# Mutating a nanobody against holo-[acyl-carrier-protein] synthase

The target, holo-[acyl-carrier-protein] synthase from a Marinimicrobia bacterium: MTSNFFIGTDIVQVERIQLLLDKQKDQFINRIFTINESSYCLSKANPAIHFAGRFAAKESIKKALYSANQIQSLEFNKIEILSMDNGAPYIKAIEGISFKELKISISHESNYAIAMAMVLL

The starting binder, a 124-residue nanobody: QVQLQESGGGLVQAGESLRLSCAASGGTFSNLALGWFRQAPGKEREFVASIDVFGFPYYAMDFVKGRFTISRDNSKNTLYLQMNSLKPEDTAVYYCAADKYDPLKNFLGEFRYWGQGTQVTVSS

Co-folded model of the target and the binder:
């Protein structure tokens, strides 16, 4: 019997994201995030927390997909994470990947963001 | 402990190409994030390129993109840097670096293991 779901997790220090925003803002943002994501995060009182959450989520997604042997490479800015009206994150698109379901959850506080992703094949 | 050894440096003329290699031992190569850094005399070490465990490359500043190509061969435990259209400004000691995979380390330059370096000299 083979497992039909795979999990990825990641934790990110907000301060490390803040350093990238301070030092390499455009390069970091453009490599990792879509325009919609960066517009959302930059609209928030503390953008670094929200960038950290989405970065952790994208890393979790890559780990889950890698464990499922579904990717050879996947650019972070090809993963788009948006917010529902109730604030819950969801994955709008991942180019070129087939799955039954892909779910994420993000949690953060002032110092850390953590995310989990689960892919069902 | 991971050990890294660079090779392939040397003296070349401007406009020529050079391929650097970095052999790794003492760990599970496929689990490592890998990078190239360089240091010219009297300057601080600067990031050149890195490559994650999925093979996705990251390059410093636009002026090296398009001329330099990072790649990895997990079957040979070797990291490569192909350097084309070399300029005198590329003259530096080039270092191979490795760490446990952490994509933010590629942007912050936080690598635990370092090679001894290989000299690249580009004359006009």
């Amino acid at each position: 019997m083979t497992s039909n779901f795979f999990i990825g997790t990641d934790i990110v220090q907000v301060e490390r994201i803040q350093l990238l925003l301070d030092k390499q803002k455009d390069q970091f943002i453009n490599r990792i995030f879509t325009i919609n994501e960066s517009s959302y995060c930059l609209s928030k009182a503390n953008p670094a927390i929200h960038f950290a959450g989405r970065f952790a989520a994208k890393e979790s997604i890559k780990k889950a997909l890698y464990s499922a042997n579904q990717i050879q490479s996947l650019e972070f800015n090809k993963i788009e994470i948006l917010s529902m009206d109730n604030g819950a994150p969801y994955i709008k698109a991942i180019e070129g990947i087939s799955f039954k379901e892909l779910k994420i959850s993000i949690s953060h506080e002032s110092n850390y963001a953590i995310a989990m992703a689960m892919v069902l094949l | 402990q991971v050990q890294l050894q660079e090779s392939g440096g040397g003296l070349v003329q401007a406009g020529e190409s050079l391929r650097l290699s970095c052999a790794a031992s003492g760990g599970t190569f496929s689990n490592l994030a890998l990078g190239w850094f360089r240091q010219a005399p009297g300057k601080e070490r600067e990031f050149v390129a890195s490559i994650d465990v999925f093979g996705f490359p990251y390059y410093a500043m636009d002026f090296v993109k398009g001329r330099f190509t990072i790649s990895r061969d997990n079957s040979k435990n070797t990291l490569y840097l192909q350097m084309n259209s070399l300029k005198p400004e590329d003259t530096a000691v080039y270092y191979c670096a490795a760490d446990k995979y952490d994509p933010l380390k590629n942007f912050l330059g936080e690598f635990r293991y370092w090679g001894q370096g290989t000299q690249v000299t580009v004359s006009s």

Residues are numbered sequentially along each chain, without an antibody numbering scheme. No experimental measurements were used, so all structures and binding effects here are computational predictions.

## The site

The site was mostly helical. Target Ile17, Leu20, Phe28, Ile32 and Phe55 offered nonpolar surface, among the charged Arg16, Arg31, Glu59, Lys62 and Lys63. Target Tyr66, Phe76 and a loop spanning Gln72 to Glu75 completed the region.

In the starting binder's CDR2, Asp52 formed a salt bridge with target Lys62, and Phe54 lay against Lys62 and Tyr66. In CDR3, Tyr101 hydrogen-bonded to target Glu59, Asp102 paired with Arg16, and Pro103, Leu104, Phe107 and Leu108 made packing contacts. Each design was compared with the baseline, the best binder up to that point, beginning with this one.

## P103R/L104W/K105E/F107Y

P103R/L104W/K105E/F107Y, when placed in the baseline, was predicted to shift binding unfavorably. In CDR3, Pro103 had rested on target Phe55 and Glu59, Leu104 on Arg16, Ile17 and Phe55, and Phe107 on Leu20, while Lys105 only grazed Arg16. The variant could not be placed reliably on the target. Added bulk and charge may have disrupted the loop's fit, but no single mutation could be blamed.

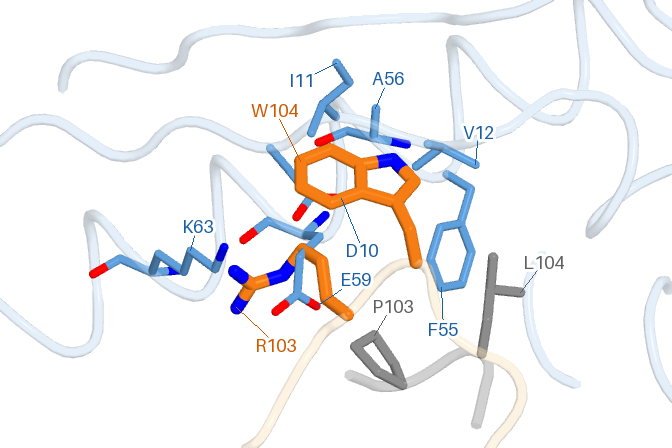
L104W and P103R near target Val12, Phe55 and Glu59, with the variant laid onto the earlier pose, old side chains in gray, new ones in orange and target residues in blue. Throughout, dashed lines are the polar contacts of just the one model drawn; the text counts only contacts that most of the models share.

## Y59W/L104A

The Y59W/L104A variant lost predicted affinity. Binder Tyr59, in CDR2, had only brushed target Gln27 and Arg31, whereas Leu104 had packed against Arg16, Ile17 and Phe55. No dependable pose emerged. Alanine would cover much less of that nonpolar surface, a plausible cause, although the tryptophan may also have contributed.

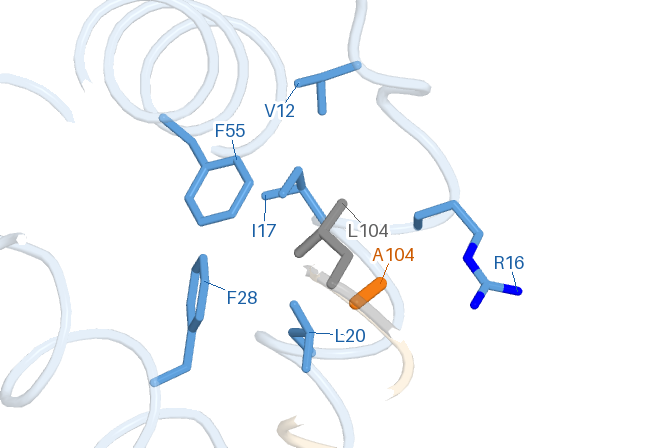
L104A with target Arg16, Ile17, Leu20 and Phe55.

## L104E/L108D

The thing to know about L104E/L108D is that it weakened the modelled interaction. The two CDR3 leucines had covered target Ile17, Phe55 and Leu20, and with acids in their place the binding mode was uncertain. Carboxylates are costly to strip of water, and nearby target Arg16 apparently did not compensate. The baseline stayed unchanged.

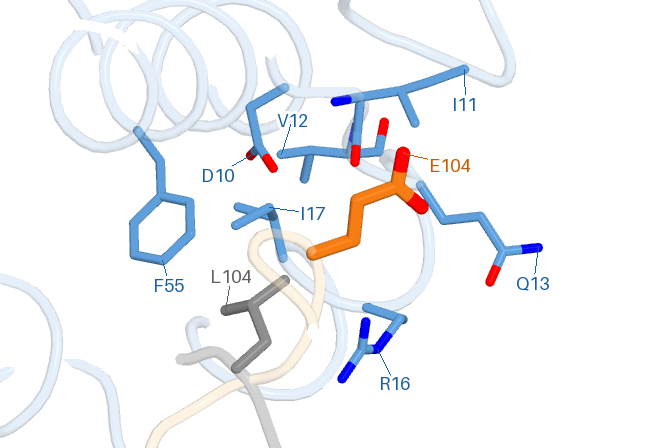
L104E near target Arg16, Ile17 and Phe55, with the variant laid onto the earlier pose.

## F56S/Y58P/L104A/F107Y

In the baseline, F56S/Y58P/L104A/F107Y moved predicted binding in an unfavorable direction. In CDR2, Phe56 had lacked a steady partner and Tyr58 had just reached target Arg31 and Phe76. The firmer contacts had come from CDR3, with Leu104 on target Ile17 and Phe55 and Phe107 on Leu20. The variant had no trustworthy pose. Lost CDR3 packing could explain this, as could a proline distorting CDR2.

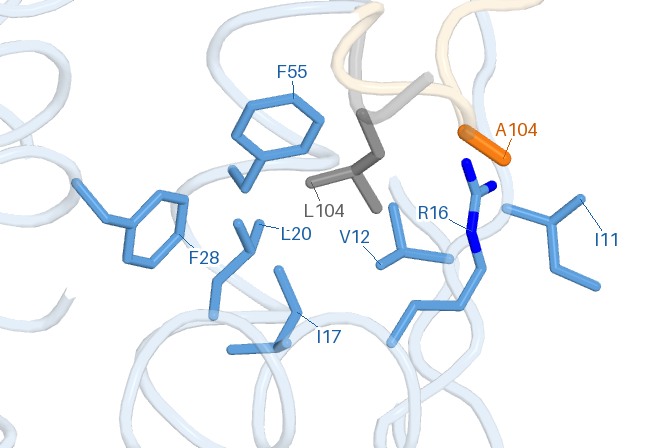
L104A near target Ile17, Leu20 and Phe55, with the variant laid onto the earlier pose.

## F107K

The F107K variant had lower predicted affinity. Binder Phe107 had laid its ring on target Leu20 and hydrogen-bonded through its backbone to Gln24. With lysine, the complex could not be modelled with confidence. Since lysine has the same backbone groups, the likelier problem was a charged side chain on a nonpolar surface, near target Arg16 and Arg31.

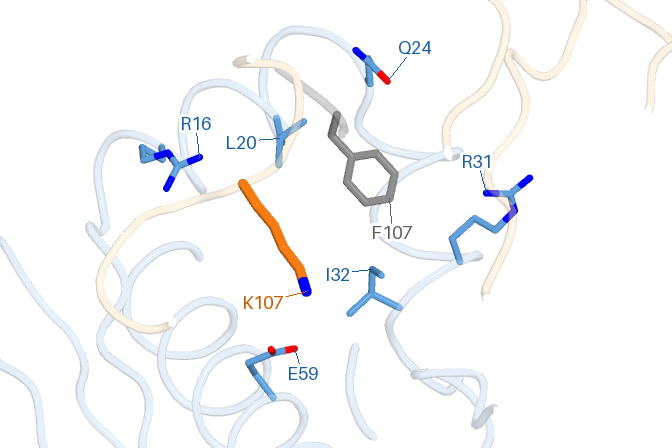
F107K near target Leu20, Gln24 and Arg31, with the variant laid onto the earlier pose.

## Y101K

Y101K was predicted to weaken the interaction. Binder Tyr101 had hydrogen-bonded to target Glu59, so a lysine might seem able to form a salt bridge there, yet no convincing pose resulted. Target Lys62 lay close by and could have repelled the new charge. A tyrosine hydroxyl, which can both donate and accept hydrogen bonds, probably suited these mixed charges better.

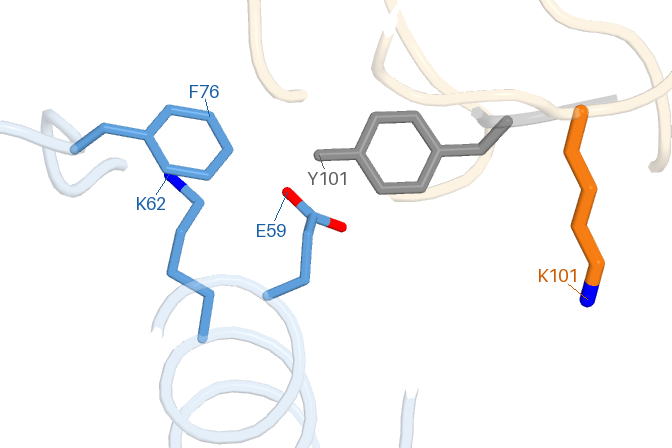
Y101K with target Glu59, Lys62 and Phe76.

## L108R

Placing L108R in the baseline shifted computed binding unfavorably. Binder Leu108 had met target Leu20 in a simple hydrophobic contact, and the arginine variant found no reliable placement. Its charged group was probably a poor partner for leucine, particularly with target Arg16 in the neighborhood.

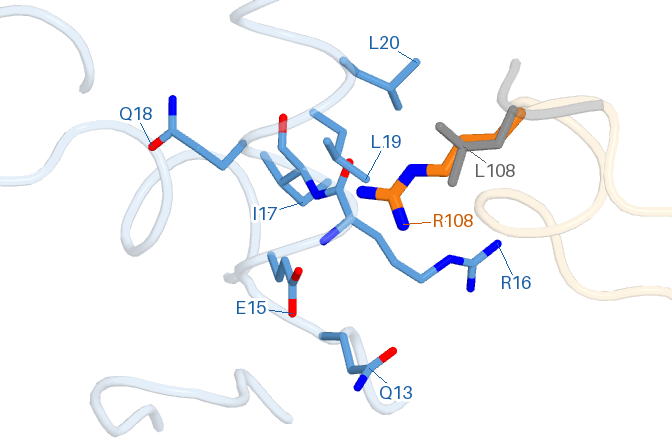
L108R near target Arg16, Leu19 and Leu20, with the variant laid onto the earlier pose.

## L104Q

The L104Q variant lost affinity in the prediction. Leucine's contacts with target Arg16, Ile17 and Phe55 gave way to an uncertain pose. This design isolated binder position 104, which had previously changed only alongside others. Glutamine is uncharged and not much larger than leucine, so the result suggested that the position needed hydrophobic character.

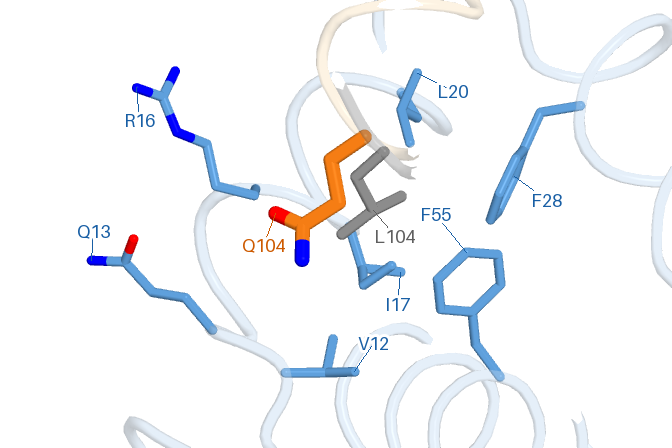
L104Q with target Arg16, Ile17, Leu20 and Phe55.

## F54M/Y58N

The thing to know about F54M/Y58N is that it greatly strengthened the predicted interaction. In CDR2, Met54 kept phenylalanine's contacts with target Lys62 and Tyr66 and also reached Lys63. Asn58 hydrogen-bonded to target Arg31, which tyrosine had scarcely touched. A flexible methionine can lie along the hydrocarbon stems of lysines, and a short amide may have been better placed than a long phenol. Their shares of the gain were unknown, and both were carried into the new baseline.

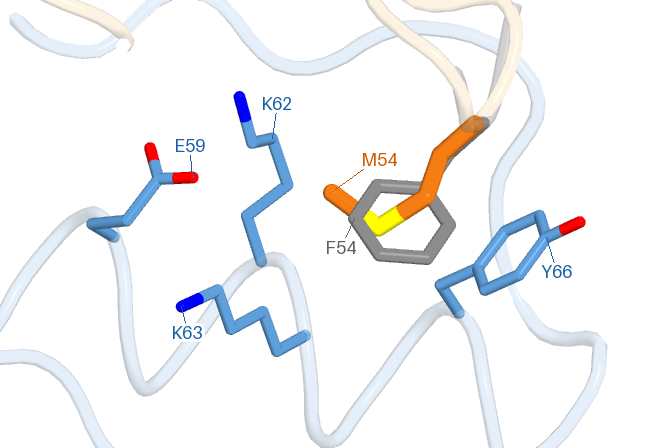
F54M with target Lys62, Lys63 and Tyr66, with the old binder laid onto the new pose.

## Y101W/D102M/P103I/L108N

Y101W/D102M/P103I/L108N, when placed in this baseline, shifted predicted binding sharply for the worse. Binder Tyr101 had hydrogen-bonded to target Glu59 and Lys62, and Asp102 had paired with Arg16. Pro103 had packed against target Phe55 and Glu59, and Leu108 against Arg16 and Leu20. The variant gave no credible pose. It removed a hydroxyl, a charge, a backbone constraint and a hydrophobic contact together, and any of these could have mattered.

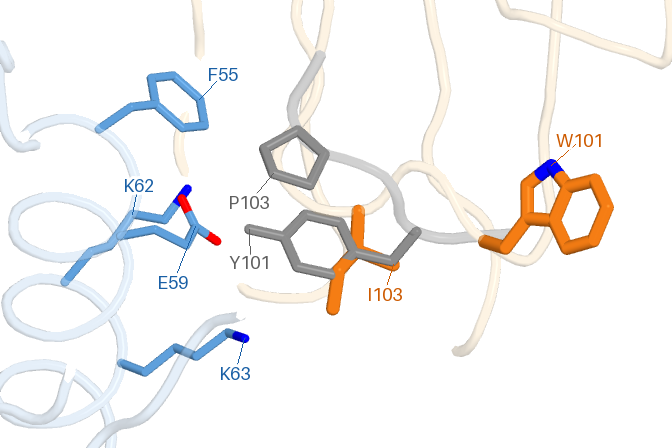
Y101W and P103I near target Phe55, Glu59 and Lys62, with the variant laid onto the earlier pose.

## F56W

The F56W variant lost predicted affinity. In the current baseline, CDR2 Phe56 lay against target Lys62, Tyr66, Ile71, Gln72 and Leu74. Tryptophan traded Tyr66 and Ile71 for Leu65 and Phe76, and hydrogen-bonded to the backbone of Gln72. Binder Asn58 also gained packing against target Arg31. These reasonable-looking contacts did not explain the loss, and the mutation was not kept.

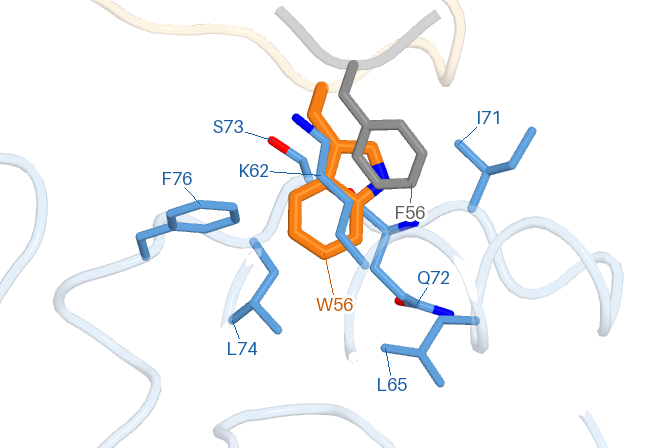
F56W with target Lys62, Leu65, Gln72, Leu74 and Phe76.

## F107L

F107L strengthened the modelled interaction. Binder Phe107 had by now been contacting target Leu20, Phe28, Arg31 and Ile32, with its backbone bonded to Gln24. Leucine instead packed against Ile32 and Phe76, and its backbone bonded to Arg31. Binder Leu108 picked up target Gln27 and Phe28, and Pro57 reached Ser73. A smaller side chain that was still hydrophobic may have let CDR3 settle more comfortably. This design became the baseline.

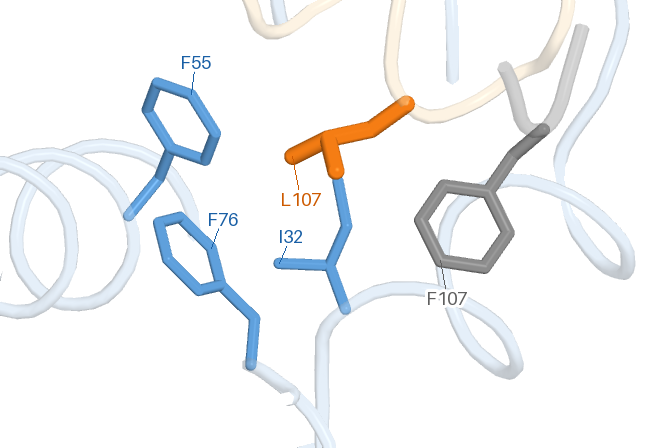
F107L with target Ile32, Phe55 and Phe76, with the old binder laid onto the new pose.

## V53P/M54Y/F56W/D102E

Added to the baseline, V53P/M54Y/F56W/D102E shifted predicted binding favorably. Binder position 53 had no steady contact before or after, and Tyr54 kept methionine's partners, target Lys62, Lys63 and Tyr66. Phe56 had touched target Lys62, Gln72 and Leu74, whereas Trp56 spread across Lys62, Leu65, Ser73, Leu74, Phe76 and Ile79. Glu102 gave up aspartate's salt bridge to target Arg16 and found no lasting replacement.

The pose also moved. Binder Leu107 left target Phe76 for Leu20 and a backbone bond to Gln24, and framework Met61 met Arg31. Binder Pro57 lost target Ser73, and Leu108 lost Gln27. F56W alone had been unfavorable earlier, so its value may have depended on the surrounding mutations and pose. None of the four could be credited individually, and all entered the baseline.

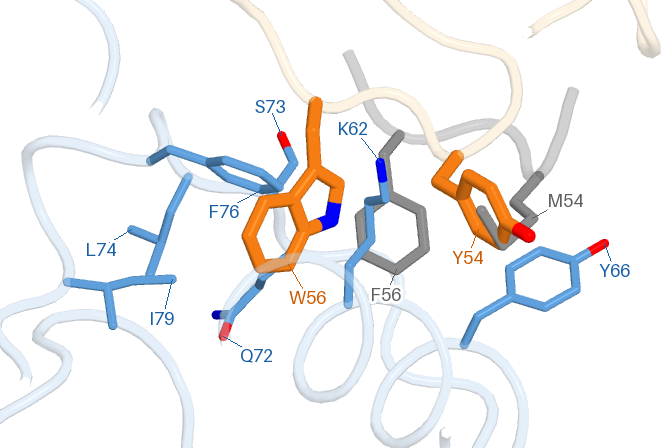
F56W and M54Y with target Lys62, Tyr66, Leu74, Phe76 and Ile79.

## Y101P

The Y101P variant had reduced predicted affinity. Binder Tyr101 had packed against target Glu59 and hydrogen-bonded to both Glu59 and Lys62, while proline made no persistent contact. Proline has neither the reach nor the hydroxyl to bridge that charged pair, which probably accounted for the loss.

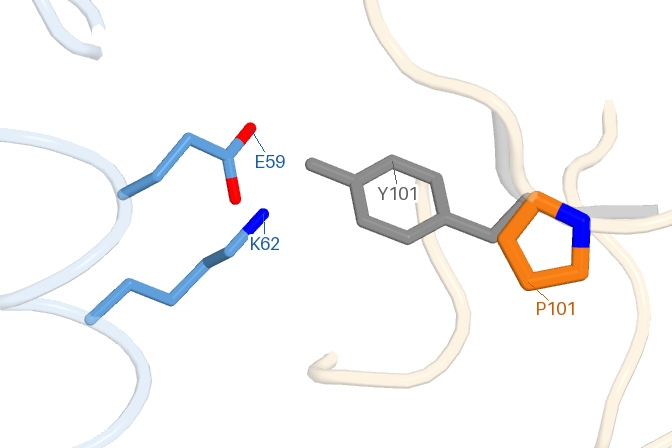
Y101P with target Glu59 and Lys62.

## W56H

The thing to know about W56H is that it greatly weakened the computed interaction. Histidine retained target Lys62, Ser73 and Leu74 but lost tryptophan's contacts with Leu65, Phe76 and Ile79. Binder Tyr54 and Tyr101 both let go of target Lys62, and Asp52 came close to the like-charged Glu59. New packing of binder Pro57 on target Ser73 and Glu75 did not offset this. The smaller, more polar ring seemed unable to fill the hydrophobic patch.

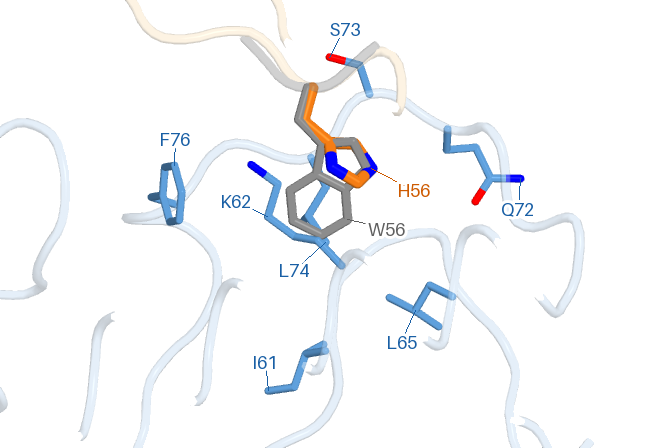
W56H with target Lys62, Leu65, Ser73, Leu74 and Phe76.

## L108I

L108I, when placed in the baseline, was predicted to shift binding very unfavorably. Binder Leu108 had covered target Leu19 and Leu20. Isoleucine kept Leu20 but turned to Gln24, packing against it and bonding to it through the backbone. Meanwhile binder Leu107 lost both Leu20 and its own bond to Gln24, and Met61 left Arg31. Isoleucine branches closer to the backbone than leucine, and that difference in shape may have displaced its neighbor.

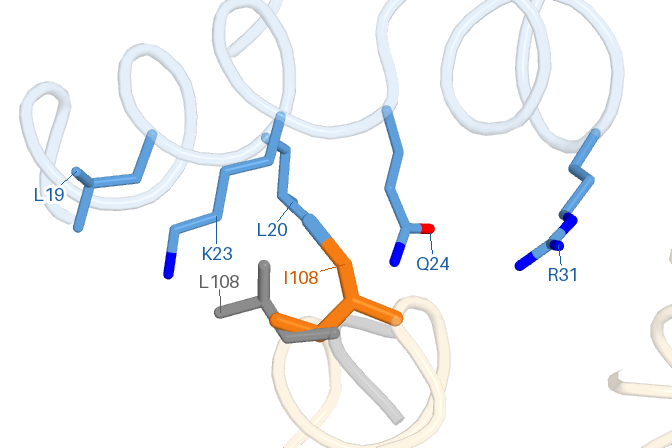
L108I with target Leu19, Leu20, Lys23 and Gln24.

## Y54F/Y101G/L104D/L107M

The Y54F/Y101G/L104D/L107M variant lost a great deal of predicted affinity. Binder Tyr54 had lain on target Lys62, Lys63 and Tyr66, and Tyr101 had bridged Glu59 and Lys62. Leu104 and Leu107 had together covered target Arg16, Ile17, Leu20, Phe28, Ile32 and Phe55. No reliable complex was obtained. Y101G and L104D were the likeliest causes, given the single mutations at those positions, but neither was isolated here.

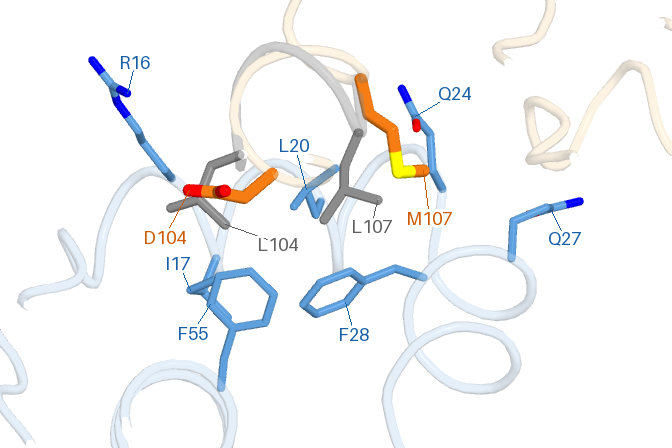
L107M and L104D with target Ile17, Leu20, Phe28 and Phe55.

## W56L

W56L greatly weakened the predicted interaction. Leucine touched target Lys62, Ile71, Ser73 and Leu74 but, like histidine, missed Leu65, Phe76 and Ile79. Binder Phe47 also lost target Arg31, Tyr54 lost Lys63, and Tyr59 lost Glu75. Hydrophobicity alone thus appeared insufficient, and in this pose the position probably needed tryptophan's breadth.

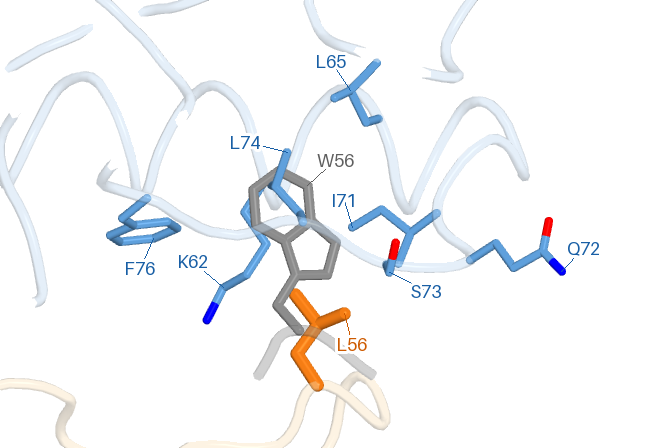
W56L with target Lys62, Leu65, Ile71, Leu74 and Phe76.

## The final design

The best design overall carried V53P/F54Y/F56W/Y58N/D102E/F107L relative to the start. Its interface was modelled with confidence, and its predicted binding was far better than that of the starting nanobody.

Its sequence: QVQLQESGGGLVQAGESLRLSCAASGGTFSNLALGWFRQAPGKEREFVASIDPYGWPNYAMDFVKGRFTISRDNSKNTLYLQMNSLKPEDTAVYYCAADKYEPLKNLLGEFRYWGQGTQVTVSS

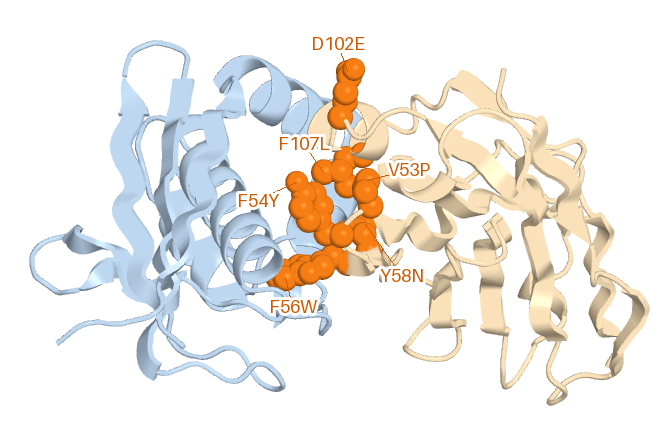
The whole final complex, with the target in pale blue, the binder in pale orange and the side chains that differ from the start as orange spheres.

## What this target wants from a binder

In CDR3, the predictions favored leucines at 104, 107 and 108, covering target Ile17, Leu19, Leu20, Phe28, Ile32 and Phe55. Shape mattered too, since leucine did better than phenylalanine at 107 and much better than isoleucine at 108. Tyrosine was favored at 101, where it bridged target Glu59 and Lys62. Binder Pro103 packed alongside, although it was never changed alone.

In CDR2, the final pose favored tryptophan at 56, reaching target Leu65, Phe76 and Ile79, though that preference depended on context. Binder Tyr54 lay along target Lys62, Lys63 and Tyr66, Asn58 bonded to the backbone of Arg31, and Asp52 paired with Lys62. These residues belonged to the best design without being tested singly. The salt bridge from binder position 102 to target Arg16 appeared dispensable.

The predictions argued against charged or polar side chains at binder positions 104, 107 and 108, against giving up the tyrosine at 101, and against shrinking Trp56 once the pose had settled around it.